Researcher: How does a small protein grip a site made of loops, where charged side chains, greasy ones and exposed backbone lie side by side? The target is a polymerase nucleotidyl transferase domain-containing protein from Spirosoma, and the minibinder has 85 residues.

Target: METILFDIRGNLQPSIRIDLSLQEIEQFFVSPFDLTSKRHELFREYKRYTLDLRSLLGRSFYQWVDGSFISNGFNPNDIDLVSFIDHNSYDEKETLIDQRFSKWSVSQHYVGVDAFTVWTYPVEHKQSAIFQADCAYWQDLFEHTRYNRNRKRFKKGFIQVNIE

Starting binder: GIVEMKQKDLAKFLLAQPPGSIVEVTVTSKDDGNTYPIILEIKETDDGLKVKVPNSKEVVELEEVLDAIDDIAGDGNPPITVKFN

A model of the two together, with the target as the first chain:
């Protein structure tokens, strides 16, 4: 992807899930901003989070990234993401994931990172309906802005990152 | 130039700019203090004055610009900063 676009409200366009690498996230959402932007610190923390999780899992996973970090705003306060983790890996590492990589514990170890985890299941697994429901929830949330004071929300894009 | 103005005064300001002018409006979000640039190119069309948002390639009515500013800025109708040549 050679470039990215923002709508008049600063939200990512097109309003789809856009596949980017970690390098492309840095290129589009960090490097264009002056060193005084919190984006530089946030990206370092996000990358540290992601590489630590990759090391813990010992296998590939993917993330969806959202929030004002992927807008054109100069100085976001955090980066919002969901990591999608194979359920076999989660069952083996649940305690460590809950202690460092999910929900409120994340900000204690990775400043500015707001992260959740979702367990993935293959289509034939009896829990695949839970995974499908989680995907629908997060896609709807990440694909829209919050409601404004006129009770309207707008469609926007968000990012998928494959961590190989 | 750089001026601070009320949001309601933006339409009059943009109407006074020559077609083809580039204007950058900086909006500060009251909720988180983040600042957002809105870059506008002034267009004269058969249906009147419109604005182009370069990154979206859309040509929009001035009212949509004001709505977007309101959505970013939040409650309180804060002033905006306008940069022009």
């Amino acid at each position: 992807m050679e470039t990215i676009l923002f709508d008049i409200r600063g939200n990512l366009q097109p309003s789809i899930r856009i596949d980017l690498s970690l390098q492309e996230i840095e290129q589009f959402f960090v490097s264009p901003f002056d060193l005084t932007s919190k984006r530089h610190e946030l990206f370092r923390e996000y990358k540290r989070y992601t590489l630590d999780l990759r090391s813990l899992l010992g296998r590939s996973f993917y993330q969806w990234v959202d929030g004002s970090f992927i807008s054109n705003g100069f100085n976001p306060n955090d980066i919002d993401l969901v990591s999608f983790i194979d359920h076999n890996s989660y069952d083996e590492k649940e305690t460590l994931i809950d202690q460092r990589f999910s929900k409120w514990s994340v900000s204690q170890h990775y400043v500015g990172v707001d992260a959740f985890t979702v367990w993935t299941y293959p289509v034939e697994h009896k829990q695949s309906a839970i995974f499908q429901a989680d995907c629908a929830y997060w896609q709807d949330l990440f694909e829209h802005t919050r409601y404004n004071r006129n009770r309207k929300r707008f469609k926007k894009g968000f990012i998928q990152v494959n961590i190989e | 130039g750089i001026v601070e103005m009320k949001q309601k005064d933006l339409a009059k300001f943009l109407l006074a700019q020559p077609p083809g002018s580039i204007v950058e409006v900086t909006v500060t979000s009251k909720d988180d203090g983040n600042t957002y640039p809105i870059i506008l190119e002034i267009k004269e069309t058969d249906d009147g004055l419109k604005v182009k948002v370069p990154n979206s390639k859309e040509v929009v009515e001035l009212e949509e610009v004001l709505d977007a500013i309101d959505d970013i800025a939040g409650d309180g109708n804060p002033p905006i900063t306008v940069k022009f040549n």

Modeller: At the outset, the binder's third strand pairs with the backbone of target Phe74, while its second helix meets target Ile8, Arg9, Asn148 and Arg149. Every structure and outcome here is computed, and none has been checked by experiment. Each mutant is compared with the parent sequence, meaning the best design so far.

Researcher: What happens with aspartate in place of Gly74, a binder loop residue that only grazes target Arg149?

Modeller: It scores above the starting design and becomes the parent sequence. Asp74 rests against target Asn148 and Arg149, forming a salt bridge with the arginine and a hydrogen bond to its backbone. Binder Asp75 gives up its own bridge to that arginine, but the new carboxylate seems better placed.

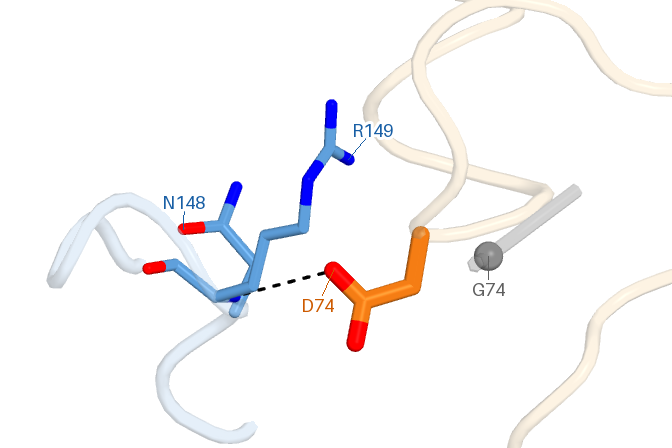
Aspartate in place of Gly74 beside target Asn148 and Arg149, with the old side chain gray, the new one orange and target residues blue. In every panel, a dashed line is a polar contact in that particular model; the text counts only contacts that most of the models share.

Researcher: Suppose we put glutamate in place of that Asp74, serine in place of Asp32, whose loop backbone bonds to target Asn77, and valine in place of Ala68, a helix residue against target Ile8 and Arg9?

Modeller: Together they are expected to reduce affinity. Ser32 and Val68 keep the old contacts, but Glu74 hardly reaches target Arg149, and binder Asp70 loses its bridge there too. Glutamate may be too long, though no swap is tested alone.

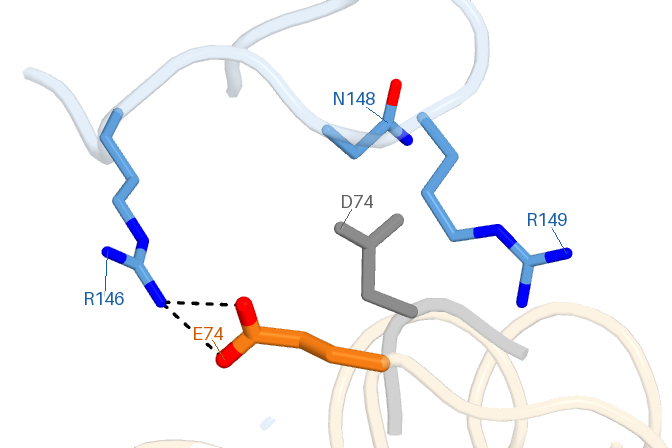
Glutamate in place of Asp74, with target Arg146, Asn148 and Arg149.

Researcher: Pro37, on the third strand, just brushes target Asn72. What about serine in its place?

Modeller: That mutant scores below the parent sequence. Ser37 makes no lasting contact with the target. With so little contact to lose, I suspect that proline matters for the way its ring restrains the backbone.

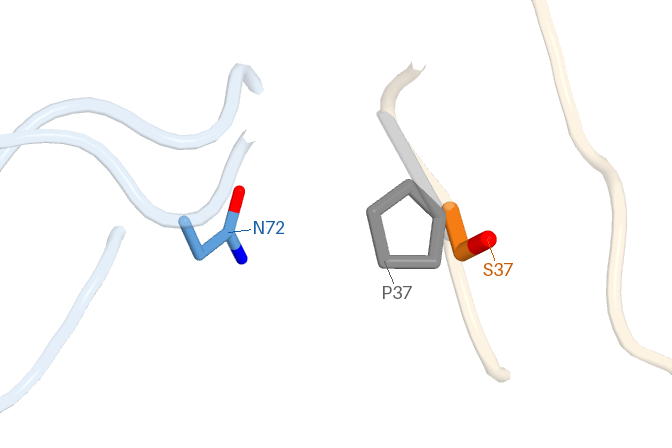
Serine in place of Pro37, near target Asn72.

Researcher: And leucine in place of Pro37?

Modeller: Leucine scores far below the parent sequence. It too only brushes target Asn72, and neighboring binder Tyr36 loses hold of target Ser71. Neither a small polar side chain nor a larger greasy one substitutes for proline, which fits a role in shaping the strand.

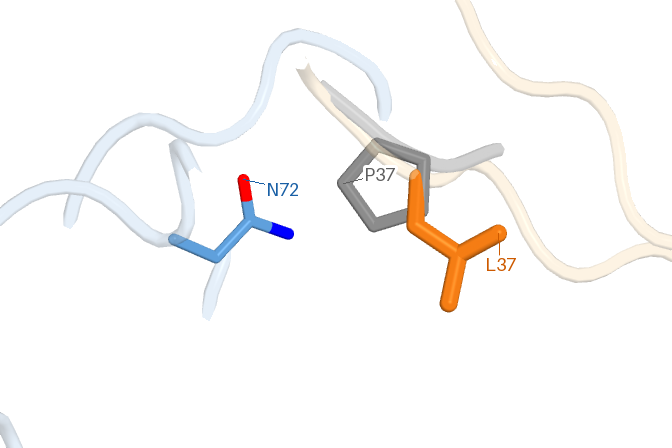
Leucine in place of Pro37, near target Asn72.

Researcher: Tyr36 hydrogen-bonds to target Ser71 and lies against target Ser71, Asn72 and Gly73. How does glutamine in its place fare?

Modeller: The swap is expected to reduce affinity. Gln36 still touches target Gly73 and bonds to target Asn72 and the backbone of Arg9. Those bonds apparently cannot replace a broad ring lying against the loop.

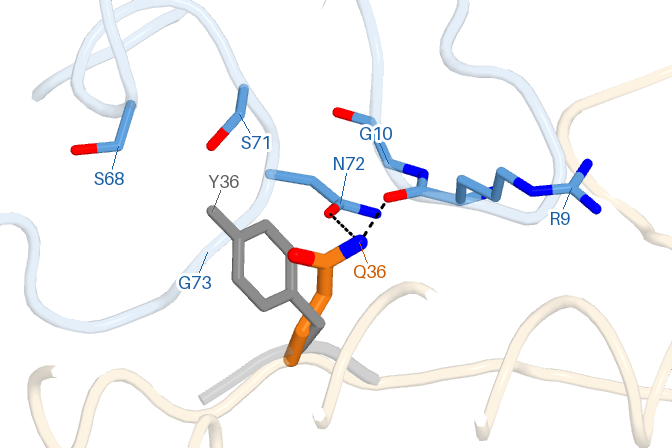
Glutamine in place of Tyr36, with target Arg9, Ser71, Asn72 and Gly73 among the residues drawn.

Researcher: What about alanine in place of Val53, which makes light contact with target Ile8 from the fourth strand?

Modeller: It scores below the parent sequence. Ala53 has no steady hold on the target, so shortening the side chain probably leaves a gap in the nonpolar cover around that isoleucine.

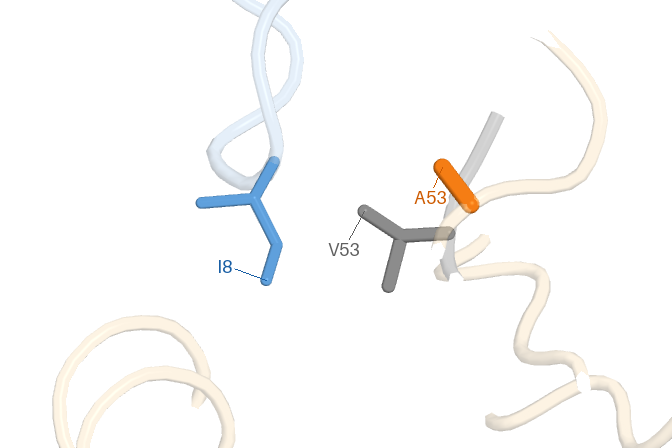
Alanine in place of Val53, beside target Ile8.

Researcher: Returning to the ring against target Ser71 through Gly73, what does glutamate in place of Tyr36 do?

Modeller: It is expected to reduce affinity sharply. The mutant has no reliable predicted binding position, so I cannot describe its contacts. Beyond losing the ring, it may pay for bringing a charge into a partly buried spot.

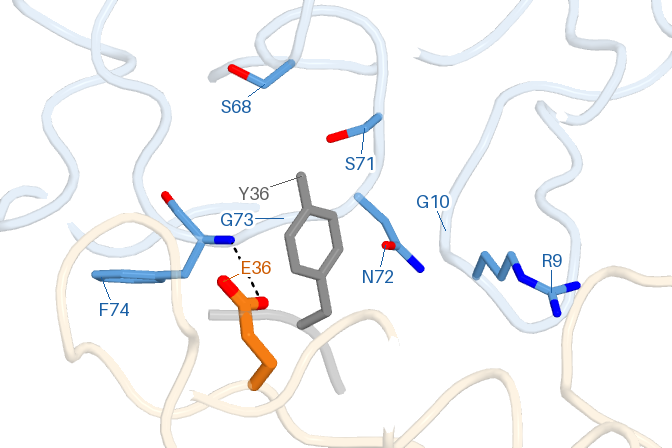
Glutamate in place of Tyr36, with target residues including Arg9 and Ser71 through Phe74.

Researcher: On the helix, Asp71 forms a salt bridge with target Arg9, touches target Phe154 and bonds to target Asn148. What about threonine in its place?

Modeller: It scores about level with the parent sequence, which stays as it is. Thr71 keeps only the hydrogen bond to target Asn148. The salt bridge therefore looks dispensable, perhaps because water competes for those charges.

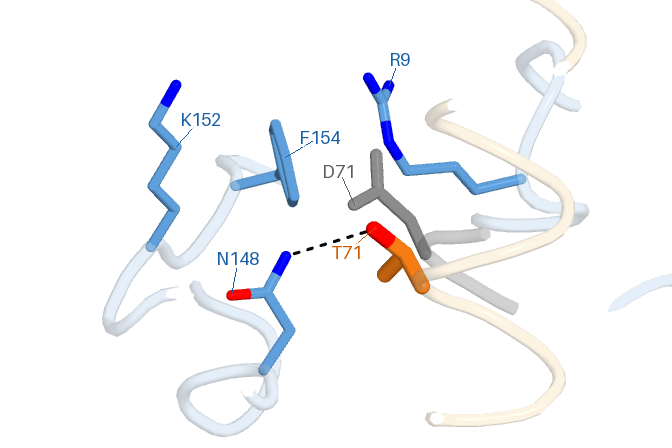
Threonine in place of Asp71, with target Arg9, Asn148, Lys152 and Phe154.

Researcher: Take lysine in place of Asp31, glutamine in place of Asn55 and tyrosine in place of Phe84. Asp31, in a loop, bridges to target Arg146. Asn55, in another, touches target Leu5 and bonds to the backbone of target Phe6. Phe84, on the sixth strand, has no regular target contact.

Modeller: This combination is expected to enhance affinity, and all three swaps enter the parent sequence. Gln55 pairs backbone to backbone with target Phe6 and bonds to the backbone of target Asp7. Binder Ser56 also pairs with Phe6, and binder Lys57 meets target Leu5. Lys31 loses the salt bridge, Tyr84 stays clear of the target, and binder Tyr36 leaves target Ser71. The added backbone pairing is a plausible cause, but no single swap can take the credit.

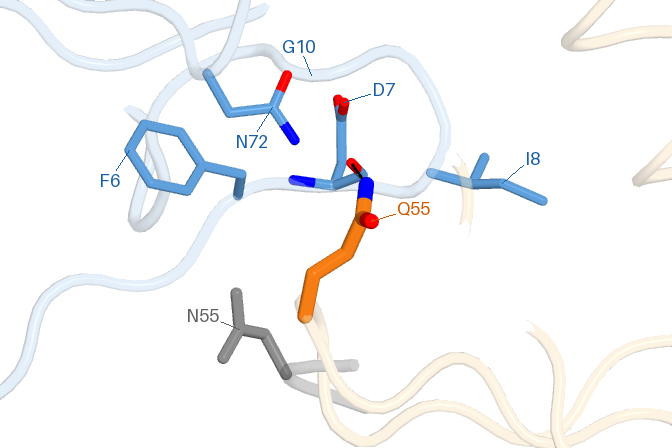
Glutamine in place of Asn55 near target Phe6, Asp7 and Ile8, with the old binder laid onto the new pose.

Researcher: Val53 now sits against target Ile8. What if asparagine takes its place?

Modeller: The mutant scores below the parent sequence. Asn53 only skims target Asp7 and Ile8, and binder Gln55 loses its bonds to the target backbone. As with alanine, the likely problem is poorer nonpolar contact with the isoleucine.

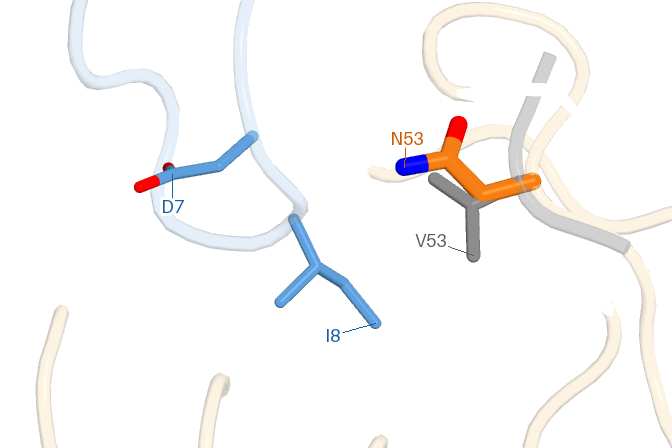
Asparagine in place of Val53, with target Asp7 and Ile8.

Researcher: Consider lysine in place of Tyr36, alanine in place of Val53 and leucine in place of Gln55. The old residues touch target Gly73, Ile8 and the Phe6 and Asp7 backbone, respectively.

Modeller: Predicted affinity falls. Lys36 touches target Gly73 and bonds to the backbone of target Arg9, but Ala53 lets go of Ile8 and Leu55 loses the backbone bonds. Alanine at 53 already scored lower alone, in an earlier parent sequence, so the shares of the other swaps are uncertain.

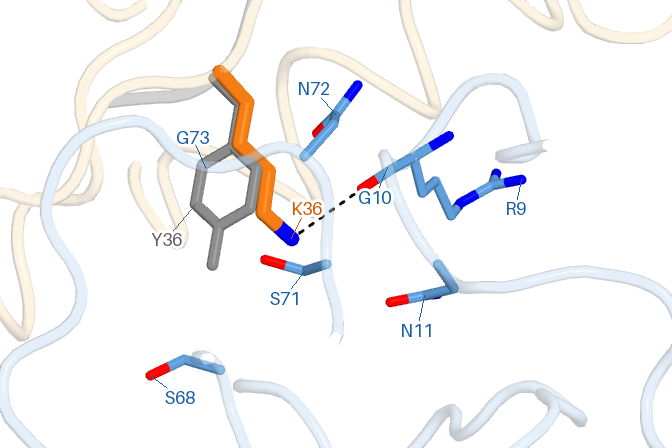
Lysine in place of Tyr36, with target residues including Arg9, Ser71 and Gly73.

Researcher: The loop backbone at Asp75 hydrogen-bonds to target Arg149. What comes of tyrosine in its place?

Modeller: Tyrosine scores below the parent sequence. It makes only fleeting contact with that arginine, while binder Asp70 loses target Asn150 and binder Asp71 loses target Lys152 and Phe154. A bulky neutral ring may unsettle this acidic stretch.

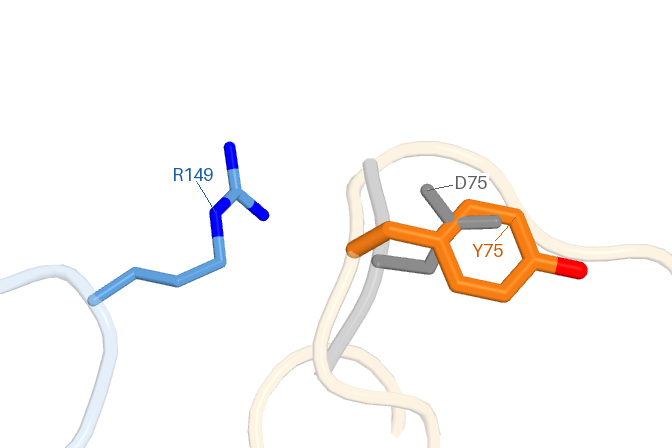
Tyrosine in place of Asp75, beside target Arg149.

Researcher: What about serine in place of Asn34, leucine in place of Pro37 and glutamine in place of Gly76? Asn34, on the third strand, touches target Gly73 and Asn75 and bonds to the backbone of target Phe74 and Asn75. Pro37 grazes target Asn72, and Gly76, in a loop, grazes target Arg149.

Modeller: A large drop in affinity is expected. Ser34 keeps the backbone bonds but loses target Gly73, while Leu37 and Gln76 remain marginal. Binder residues 55 to 57 also lose contacts. Leucine at 37 was costly alone, making it the main suspect.

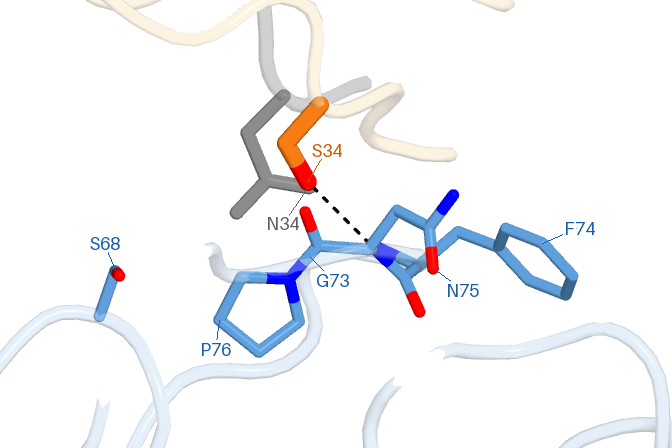
Serine in place of Asn34, with target Ser68 and Gly73 through Pro76.

Researcher: Suppose we use aspartate in place of that same Asn34, leucine in place of Thr26 and glutamate in place of Asp67. Thr26, on the second strand, has no consistent target contact, and Asp67, on the helix, hardly meets target Arg9.

Modeller: This mutant scores above the parent sequence and replaces it, with all three swaps. Leu26 settles against target Phe74, as do Asp34 and binder Thr35 and Pro37. Asp34 preserves the backbone bonds, and Glu67 remains peripheral. Burying the phenylalanine ring probably helps, although the swaps are not separated.

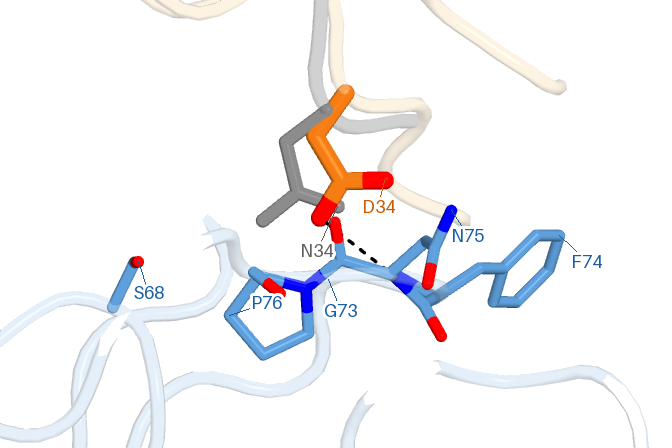
Aspartate in place of Asn34, with target Ser68 and Gly73 through Pro76.

Researcher: Ser56 pairs with the backbone of target Phe6 and touches target Asp7. How does leucine in its place compare?

Modeller: Leucine is expected to reduce affinity. It still touches Asp7, but the backbone pairing disappears, along with the bonds from binder Gln55 and the contact of binder Lys57 with target Leu5. The larger side chain may push the loop out of line.

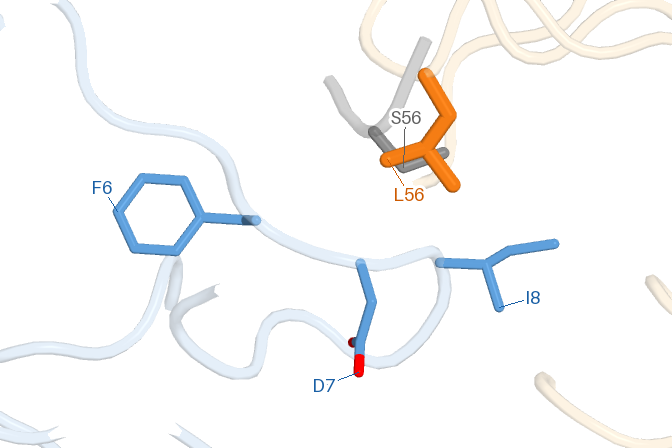
Leucine in place of Ser56, with target Phe6, Asp7 and Ile8.

Researcher: What about phenylalanine in place of Leu26, glutamate in place of Gln55 and methionine in place of Ile72? Leu26 touches target Phe74, Gln55 bonds to the target backbone at Phe6 and Asp7, and Ile72, on the helix, lies against target Arg9.

Modeller: That scores far below the parent sequence. Met72 keeps its contact, but Phe26 and binder Thr35 and Pro37 all leave the ring of target Phe74. Glu55 loses the backbone bonds, possibly repelled by target Asp7. Two patches suffer at once, so the blame cannot be apportioned.

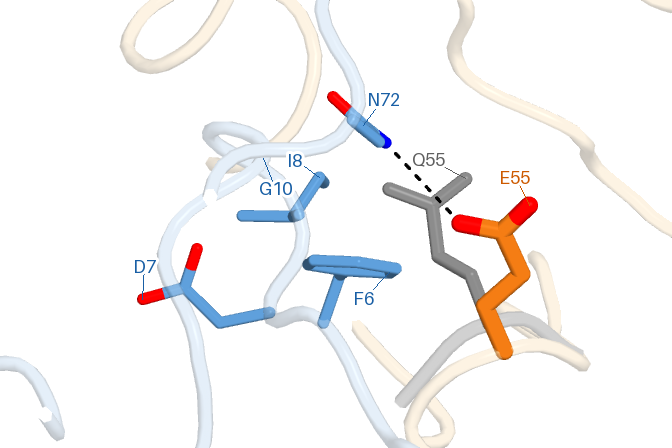
Glutamate in place of Gln55, with target Phe6, Asp7, Ile8, Gly10 and Asn72.

Researcher: Which design comes out best overall, and what does this target want?

Modeller: The best carries Leu26, Lys31, Asp34, Gln55, Glu67, Asp74 and Tyr84. It scores far above the start, and its interface is predicted with confidence.

Final binder: GIVEMKQKDLAKFLLAQPPGSIVEVLVTSKKDGDTYPIILEIKETDDGLKVKVPQSKEVVELEEVLEAIDDIADDGNPPITVKYN

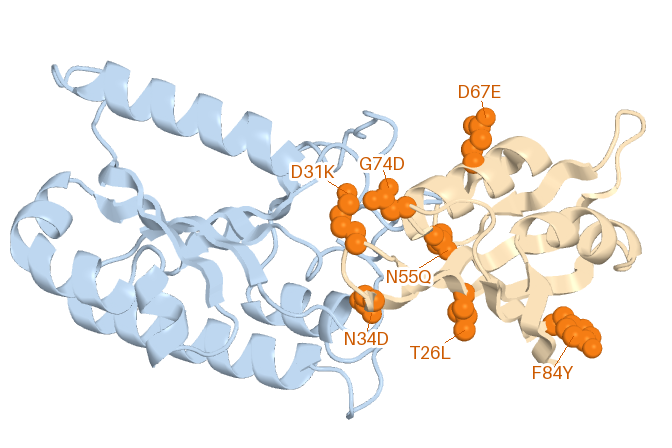
The whole final complex, with the target pale blue, the binder pale orange and side chains that differ from the start as orange spheres.

Modeller: The predictions favor a binder that pairs with exposed target backbone, through Asp34 and Thr35 at target Phe74 and Asn75, and through Gln55 and Ser56 at target Phe6 and Asp7. They favor nonpolar cover, with Leu26 and Pro37 against target Phe74, and Ile38, Val53, Val65 and Ala68 around target Ile8. They also favor an aromatic ring at binder position 36 and acidic residues near target Arg149, with the clearest evidence for aspartate at binder position 74. The charge at binder position 71 appears optional.

On the binder, the predictions argue against replacing Pro37, putting a flexible polar or acidic side chain at 36, making 53 smaller or polar, and adding bulk at 56 or 75.